# Reshaping an antibody interface against a cupin domain protein

The target was a cupin type-2 domain-containing protein from candidate division MSBL1: MTNENDWIKGEGYRKKVLYDEGDLSSEGVRIQYVEVDAGDRVSPHYHKAQTEVYNVQRGKAILGIDDVDYEVEKGDTLICKSGQVHYVINDFSEKFRLLVVKTNYKEGDSYWEVE

The starting binder was an antibody Fv: VH: DVQLQESGPSLVKPSQTLSLTCSVTGDSKTIPTWSWIRKFPGNRLEYMGYVGVLERAVYNPSLKSRISITRDTSKNQYYLDLNSVTTEDTATYYCANQGFQYWGQGTLVTVSA VL: DIVLTQSPATLSVTPGNSVSLSCRASQSVRNNLHWYQQKSHESPRLLIKARSRRASGIPSRFSGSGSGTDFTLSINSVETEDFGMYFCQQATPDYTTFGGGTKLEIK

The two are predicted to dock like this:
């Protein structure tokens, strides 16, 4: 049901919107994949409104939430609340894939850690 | 490197407020969260809480009624206030990042009449 | 709340021998169990994070294992600088608990 050409590249990752607000008939909700290749990482960032729920689909990684590092693997589920700084470190051998459910989503709500 | 230093009184009387400051120097710009931990006589460690980038604090439920953790990002300082102390609050107080990779030296606070 | 129980409370060992320290959680913490060393008059020092990942600068004689509720810190060939307190710790994003500690002392 998803279009393979919908991958959007970020620094150290790529994302694919599976279902957007229109698909879900619900404002502020989005479902997407995020992938991080082996050896790549996602820099610390946070959201002011958005909350994210993660389910690990493939591989392993260190998923950091407010400086607490979690070694996660397929089947694990975690939540990252608004205001929590999070990052991903894939220093494992395989691609890492998350299913991400966003609530209170709005465009431009990503703040990359700069002090 | 990141360096943390606790400061404040070493003696506090019962019923008063214990106030401590954590001063952070070095390359701390990538560390968004800062916490307080204390070690009681007998070597038991207790996590007290932390403050994050939106100045939202999260506290150990056992302390929630009398604790405040705040930050001043312009000074790179983090503060602990513990109200209504008793002799059971005598401990060595540490600041650390929430990942506990960086710790201050600790400061002993004695609560005594 | 998650209670971490460390055993033994005190472990006496002759330098050169190997030891294992136990940490048991009251409910599963999966792999998110961390180990710290605290020597006399020093701040705690992170040894192992996420069950088995050695922190930077930690000698390879330290290793961590286990999962779920039962975790072990192993020290192969204990050296004189290894004596002191060892704590396990678990965290969620909002809450952290520490074990009661194991004192490692010279036999």
């Amino acid at each position: 049901m998803t279009n393979e050409n919908d991958w959007i590249k970020g620094e150290g990752y790529r994302k694919k919107v599976l279902y957007d607000e229109g698909d879900l008939s619900s404002e502020g909700v989005r479902i997407q994949y995020v992938e991080v290749d082996a050896g790549d990482r996602v820099s610390p960032h946070y959201h002011k409104a958005q909350t994210e729920v993660y389910n690990v689909q493939r591989g392993k990684a260190i998923l950091g939430i407010d400086d607490v590092d979690y070694e996660v693997e397929k089947g694990d589920t975690l939540i990252c609340k608004s205001g929590q700084v999070h990052y991903v470190i894939n220093d494992f051998s395989e691609k890492f894939r998350l299913l991400v459910v966003k609530t209170n989503y709005k465009e431009g709500d990503s703040y990359w850690e700069v002090e | 490197d990141v360096q943390l230093q606790e400061s404040g009184p070493s003696l506090v009387k019962p019923s008063q407020t214990l106030s401590l400051t954590c001063s952070v120097t070095g390359d701390s710009k990538t560390i968004p969260t800062w916490s307080w931990i204390r070690k009681f006589p007998g070597n038991r460690l207790e996590y007290m809480g932390y403050v994050g980038v939106l100045e939202r604090a999260v506290y150990n439920p056992s302390l929630k009624s009398r604790i405040s953790i705040t930050r001043d990002t312009s000074k790179n300082q983090y503060y602990l206030d513990l109200n209504s102390v008793t002799t059971e609050d005598t401990a060595t107080y540490y600041c650390a990042n929430q990942g506990f990779q960086y710790w201050g030296q600790g400061t002993l606070v004695t609560v005594s009449a | 709340d998650i209670v971490l129980t460390q055993s033994p409370a005190t472990l006496s060992v002759t330098p050169g021998n190997s030891v294992s320290l136990s940490c048991r959680a009251s409910q599963s913490v999966r792999n998110n169990l961390h180990w710290y060393q605290q020597k006399s008059h020093e701040s705690p020092r992170l040894l192992i994070k996420a069950r088995s990942r050695r922190a930077s600068g930690i000698p390879s004689r330290f290793s961590g294992s286990g999962s779920g509720t039962d975790f072990t810190l192993s020290i192969n060939s204990v050296e004189t600088e290894d004596f002191g307190m060892y704590f396990c710790q678990q965290a969620t994003p909002d809450y952290t608990t520490f074990g009661g500690g194991t004192k490692l002392e010279i036999k």

The site combined an acid-rich stretch from I65 to E71, a strand and loop from D76 to Y87, and nearby residues such as Y46, D91 and E115. The heavy chain initially faced Y46, D66, D67 and V85, while the light chain met Y70 and formed several salt bridges.

H: and L: mark the binder's heavy and light chains, each numbered sequentially, and unprefixed residues belong to the target. All structures and binding effects here were computed, and none was tested experimentally.

## H: L to M at position 54

With L to M at H:54, the binder was predicted to perform like the starting design. The leucine, in CDR-H2, had rested against Y46 and G83. Methionine kept Y46 and reached K48 instead, while H:R56 gained a salt bridge to D66 but came near the like-charged K81. The original stayed.

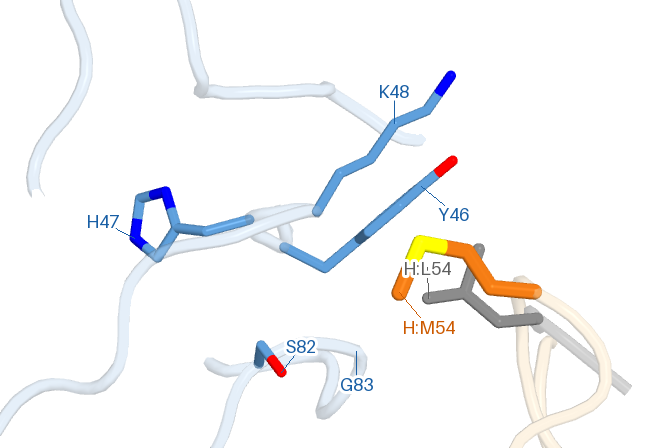
L to M at H:54 near Y46, K48 and G83, with the old side chain gray, the new one orange and target residues blue. Here and below, any dashes link polar atoms that lie close in one sampled model; the text follows the consensus of the predictions, so the two can differ.

## H: K to N at position 29, L: A to Y at position 91

Swapping K to N at H:29 and A to Y at L:91 yielded equivalent predicted binding. The lysine had only grazed E113 and E115, and asparagine made no lasting contact. Tyrosine extended alanine's V68 contact to D69 and Y70 and hydrogen bonded to the D69 backbone, but the pair brought no net benefit.

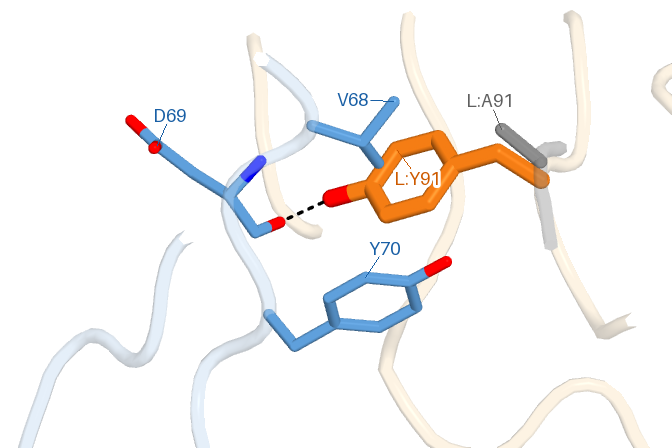
A to Y at L:91 beside V68, D69 and Y70.

## H: Q to R at position 98, L: P to Q at position 93

Modeled together, Q to R at H:98 and P to Q at L:93 appeared to enhance binding. In CDR-H3, arginine kept the V68 contact and added D66, bringing positive charge to an acidic loop. In CDR-L3, glutamine retained Y70, reached L78 and I79, and hydrogen bonded to the I79 backbone, which proline cannot do. L:D94 lost its salt bridge to K81. Both swaps were carried forward, with their separate contributions unresolved.

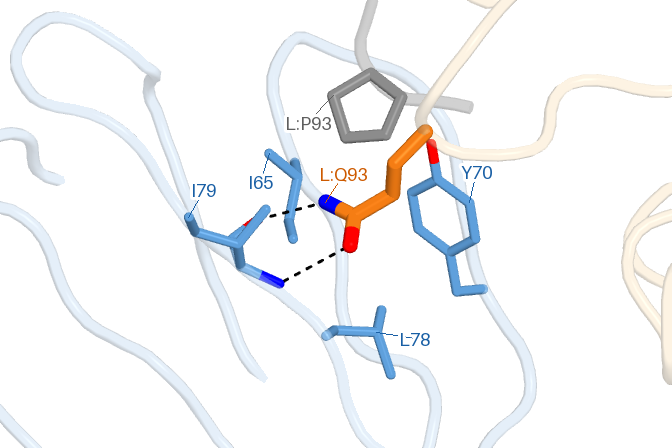
P to Q at L:93 near I65, Y70, L78 and I79, with the old binder overlaid on the new pose.

## H: T to S at position 30

In the variant with T to S at H:30, predicted recognition was intact. Losing a methyl group reduced contact with E115 to a light touch, suggesting that this packing mattered little. Threonine stayed.

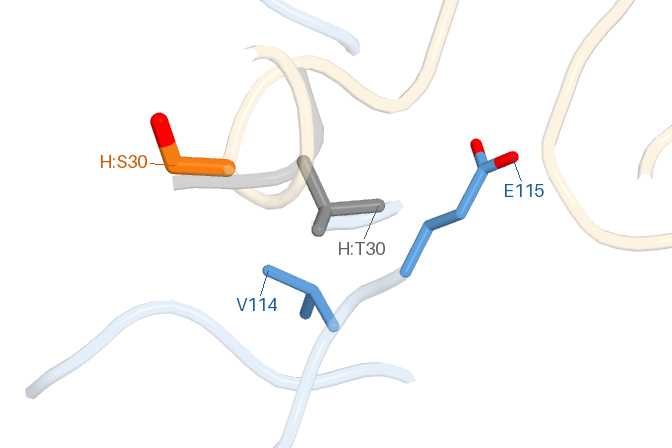
T to S at H:30 near V114 and E115.

## L: R to S at position 30, L: Q to L at position 93

Against the best design so far, R to S at L:30 with Q to L at L:93 ranked equally for predicted binding. Serine gave up the D76 salt bridge, and leucine lost L78 and I79, only brushing Y70. The L:D94 bridge to K81 returned and H:T33 settled against D67, perhaps compensating. Neither swap was kept.

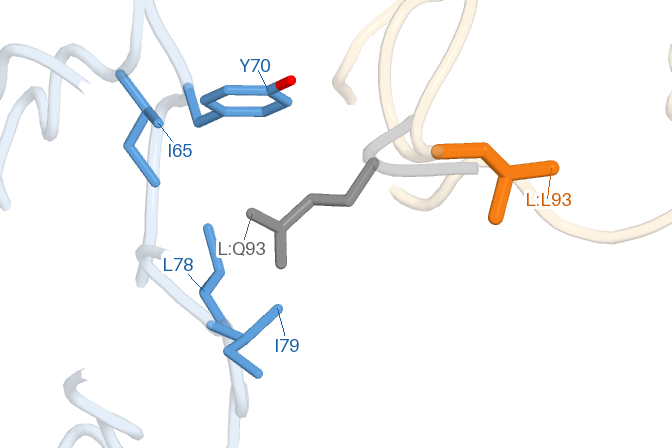
Q to L at L:93 beside I65, Y70, L78 and I79.

## H: T to A at position 33

With T to A at H:33, the binder was predicted to outperform the best design so far. Alanine kept the D66 contact but surrendered threonine's hydrogen bond to D67. Meanwhile, the H:R98 backbone bonded to D67, H:P32 met D66, and H:R56 leaned against S82. A smaller side chain may have let the surrounding loops seat better. Alanine was carried forward.

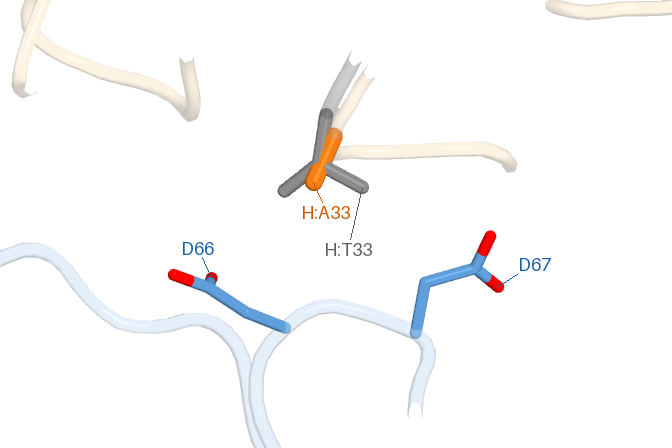
T to A at H:33 beside D66 and D67.

## H: L to G at position 54, H: R to E at position 56

Swapping L to G at H:54 and R to E at H:56 yielded a much looser predicted binder. Glycine abandoned Y46 and K48, and glutamate lost arginine's hydrogen bonds to S82. Bonds from H:Y50 to D66 and H:R98 to D67 also disappeared. Lost packing and added negative charge were both plausible causes, and the pair was dropped.

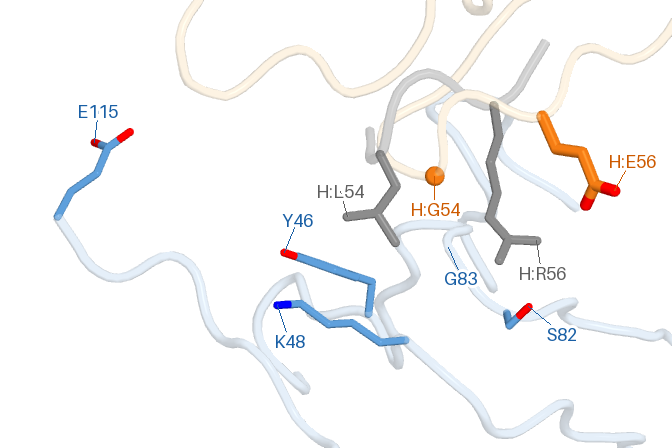
L to G at H:54 and R to E at H:56, with Y46, K48, S82, G83 and E115.

## H: P to Y at position 32

Modeling P to Y at H:32 suggested enhanced binding. Proline had touched D66, D67 and V85. Tyrosine left D66 but spread across P44, Y87 and V114, a largely hydrophobic patch suited to an aromatic ring.

The backbones of H:Y32 and H:A33 now hydrogen bonded to D67, replacing the bond from H:R98, and framework residue H:R71 paired with E115. Removing proline also freed a backbone NH, which may have helped. This became the best design so far.

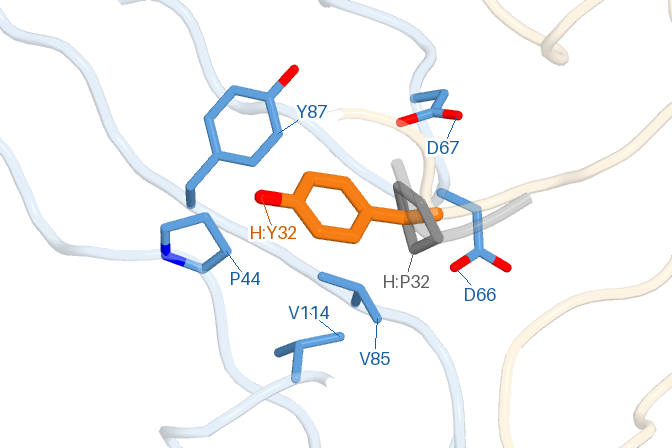
P to Y at H:32 among P44, D66, D67, V85, Y87 and V114.

## H: R to Y at position 56

In the variant with R to Y at H:56, predicted recognition held steady. Arginine's hydrogen bond to the S82 backbone vanished and tyrosine found no stable partner, so that bond seemed dispensable. Arginine stayed.

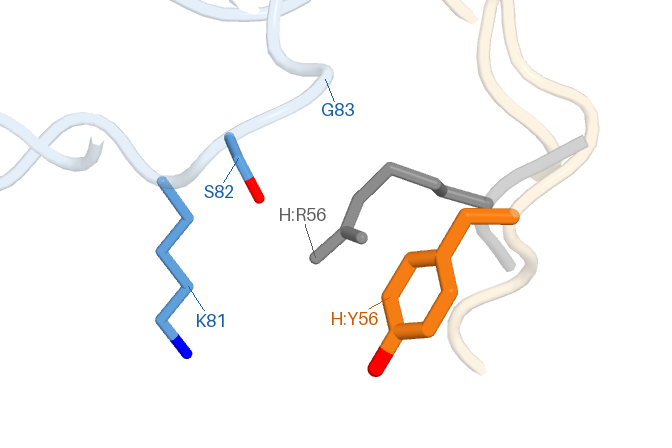
R to Y at H:56 near K81, S82 and G83.

## H: L to D at position 54, H: R to Y at position 56

Compared with the best design so far, L to D at H:54 with R to Y at H:56 ranked lower for predicted binding. Aspartate kept Y46 but lost K48, while tyrosine traded the S82 hydrogen bond for packing along S82, G83 and Q84. Since tyrosine alone had been neutral, aspartate was the likelier cause, probably because a short, charged group covered Y46 poorly. The pair was discarded.

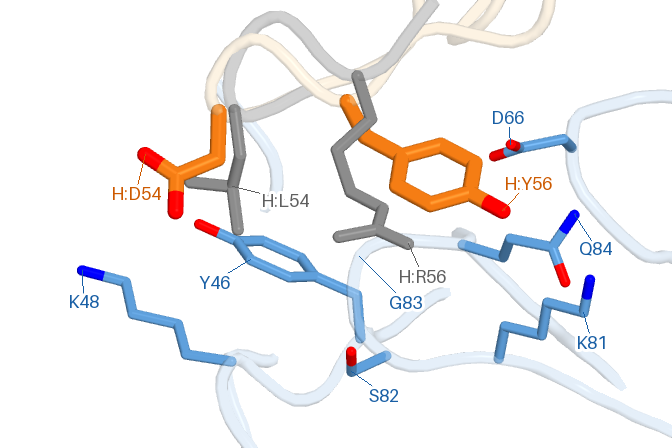
L to D at H:54 and R to Y at H:56, with Y46, K48, D66 and K81 through Q84.

## L: A to S at position 50

With A to S at L:50, the binder was predicted to match the best design so far. Both small CDR-L2 residues merely skimmed E71, and a new contact between L:N32 and Y70 brought no evident gain. Alanine stayed.

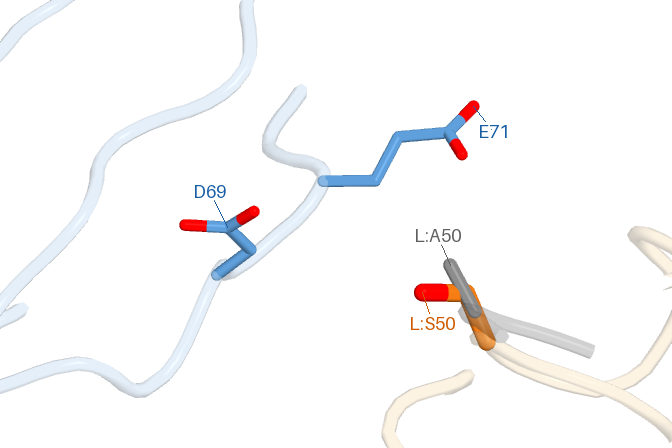
A to S at L:50 near D69 and E71.

## H: R to Y at position 98

Swapping R to Y at H:98 yielded a far looser predicted binder. Arginine had hydrogen bonded to the I65 and D66 backbones while lying against D66 and V68. A bulky, rigid ring may not have fitted there, but this variant could not be placed reliably on the target, leaving the cause uncertain. Arginine stayed.

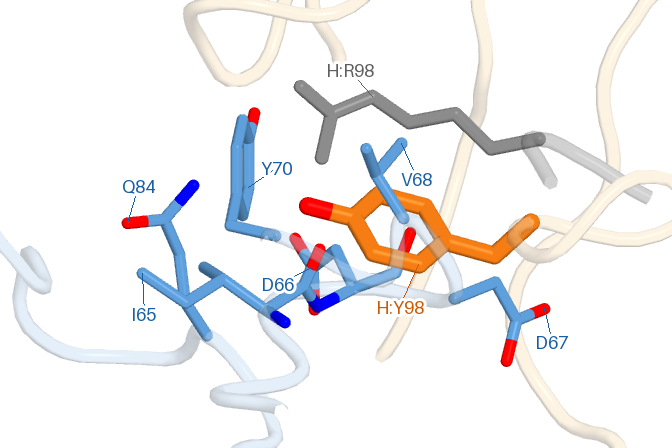
R to Y at H:98 near I65 through V68, Y70 and Q84, with the variant overlaid on the earlier design's pose.

## H: R to Y at position 56, L: R to K at position 30

Modeled together, R to Y at H:56 and R to K at L:30 appeared to leave binding unaffected. Tyrosine exchanged the S82 bond for one to D66 and lay against G83 and Q84. Lysine preserved the positive charge and the D76 salt bridge, with less packing. Neither was adopted.

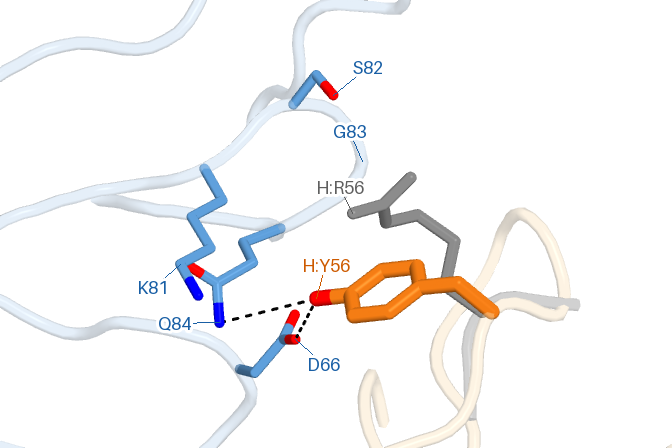
R to Y at H:56 with D66 and K81 through Q84.

## L: A to E at position 91

In the variant with A to E at L:91, predicted recognition was unchanged. Glutamate pressed against V68 and Y70, which alanine had scarcely reached. As with tyrosine earlier, more contact here brought no advantage, and alanine stayed.

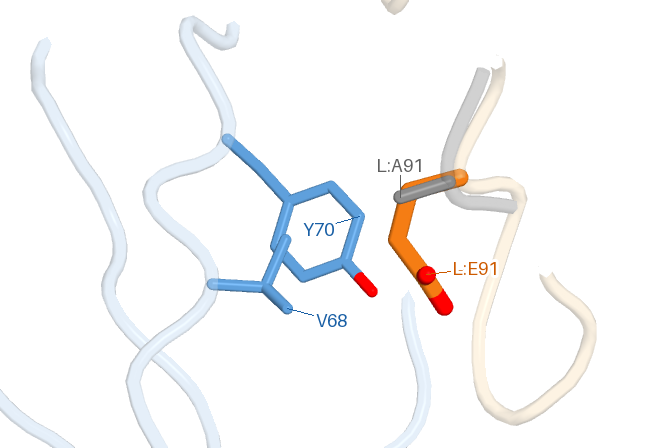
A to E at L:91 beside V68 and Y70.

## H: R to H at position 98

Benchmarked against the best design so far, R to H at H:98 ranked equally for predicted binding. Histidine retained only the V68 contact. Arginine's hydrogen bonds therefore seemed nonessential, and tyrosine's penalty more likely reflected size or shape. Arginine stayed.

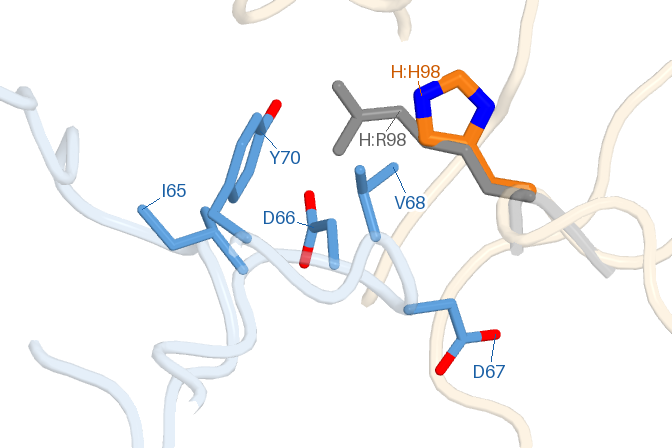
R to H at H:98 near I65 through V68 and Y70.

## H: T to I at position 30

With T to I at H:30, the binder was predicted to perform like the best design so far. Either side chain only grazed D67, leaving extra hydrophobic surface little to cover. Threonine stayed.

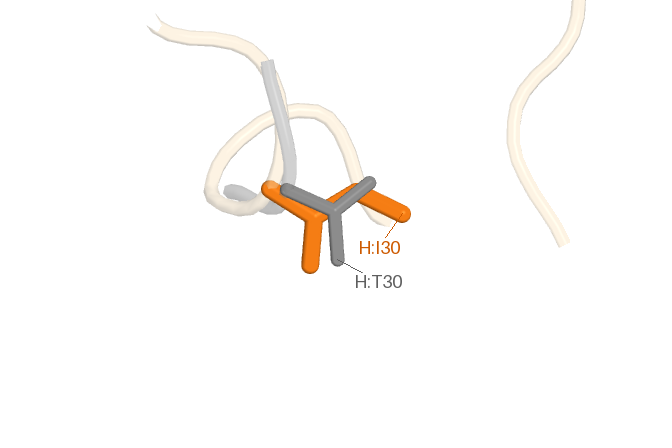
T to I at H:30, with no target residue close enough to draw.

## L: R to Y at position 30

Swapping R to Y at L:30 yielded a much looser predicted binder. Tyrosine lost the D76 salt bridge and made no lasting contact. Elsewhere, H:R71 released E115 and L:Q93 left Y70. Serine had also lacked the D76 bridge yet was tolerated in a paired swap, so the large ring may have disturbed the wider fit. Arginine stayed.

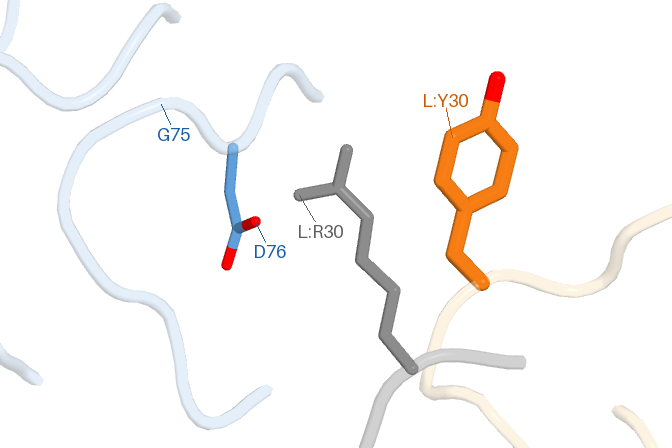
R to Y at L:30 near G75 and D76.

## H: N to L at position 97

Modeling N to L at H:97 suggested impaired binding. Asparagine had only brushed D67, and leucine made no steady contact. However, H:Y32 lost V114, H:R71 lost E115, and H:R98 lost its bond to I65. Asparagine may have supported the loop arrangement indirectly, and it was retained.

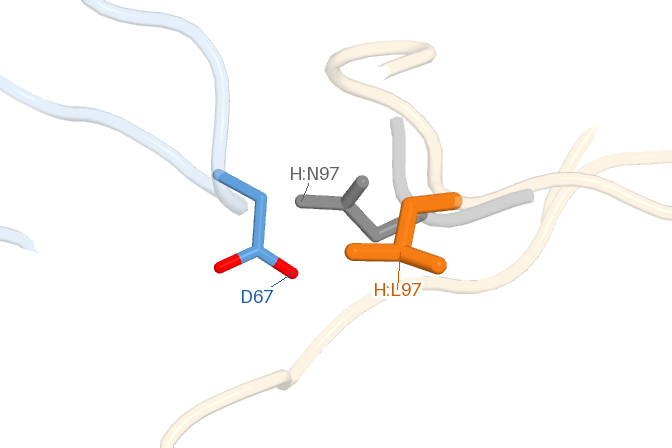
N to L at H:97 near D67.

## What the predictions favor

The best design overall carried P to Y at H:32, T to A at H:33, Q to R at H:98 and P to Q at L:93. It was predicted to bind far better than the start, with moderate confidence in the modeled interface.

Its sequence was: VH: DVQLQESGPSLVKPSQTLSLTCSVTGDSKTIYAWSWIRKFPGNRLEYMGYVGVLERAVYNPSLKSRISITRDTSKNQYYLDLNSVTTEDTATYYCANRGFQYWGQGTLVTVSA VL: DIVLTQSPATLSVTPGNSVSLSCRASQSVRNNLHWYQQKSHESPRLLIKARSRRASGIPSRFSGSGSGTDFTLSINSVETEDFGMYFCQQATQDYTTFGGGTKLEIK

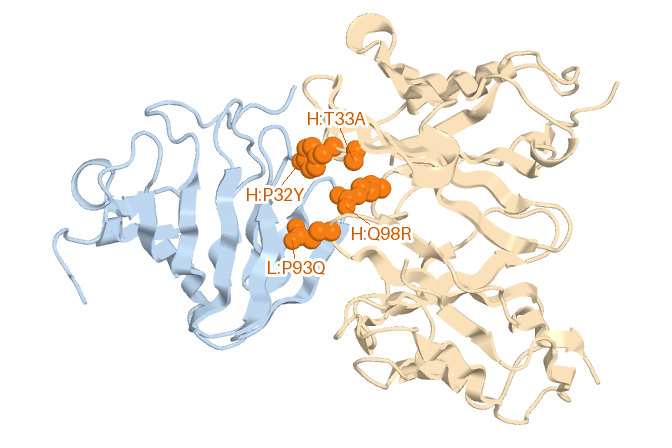
The final complex, with the target pale blue, the binder pale orange and side chains that differ from the start as orange spheres.

The predictions favored an aromatic residue at H:32 covering P44, V85, Y87 and V114, beside a small H:33, with both backbones bonding to D67. They favored hydrophobic leucine or methionine at H:54 against Y46, arginine or histidine at H:98 against V68, and asparagine at H:97. On the light chain, arginine or lysine at L:30 suited D76, and glutamine at L:93 reached the I79 backbone, though neither contact appeared indispensable.

The swaps to avoid, by these predictions, were tyrosine at H:98 or L:30, leucine at H:97, probably aspartate at H:54, and glycine at H:54 combined with glutamate at H:56. Positions H:30, L:50 and L:91 tolerated the swaps tried but offered no predicted gain.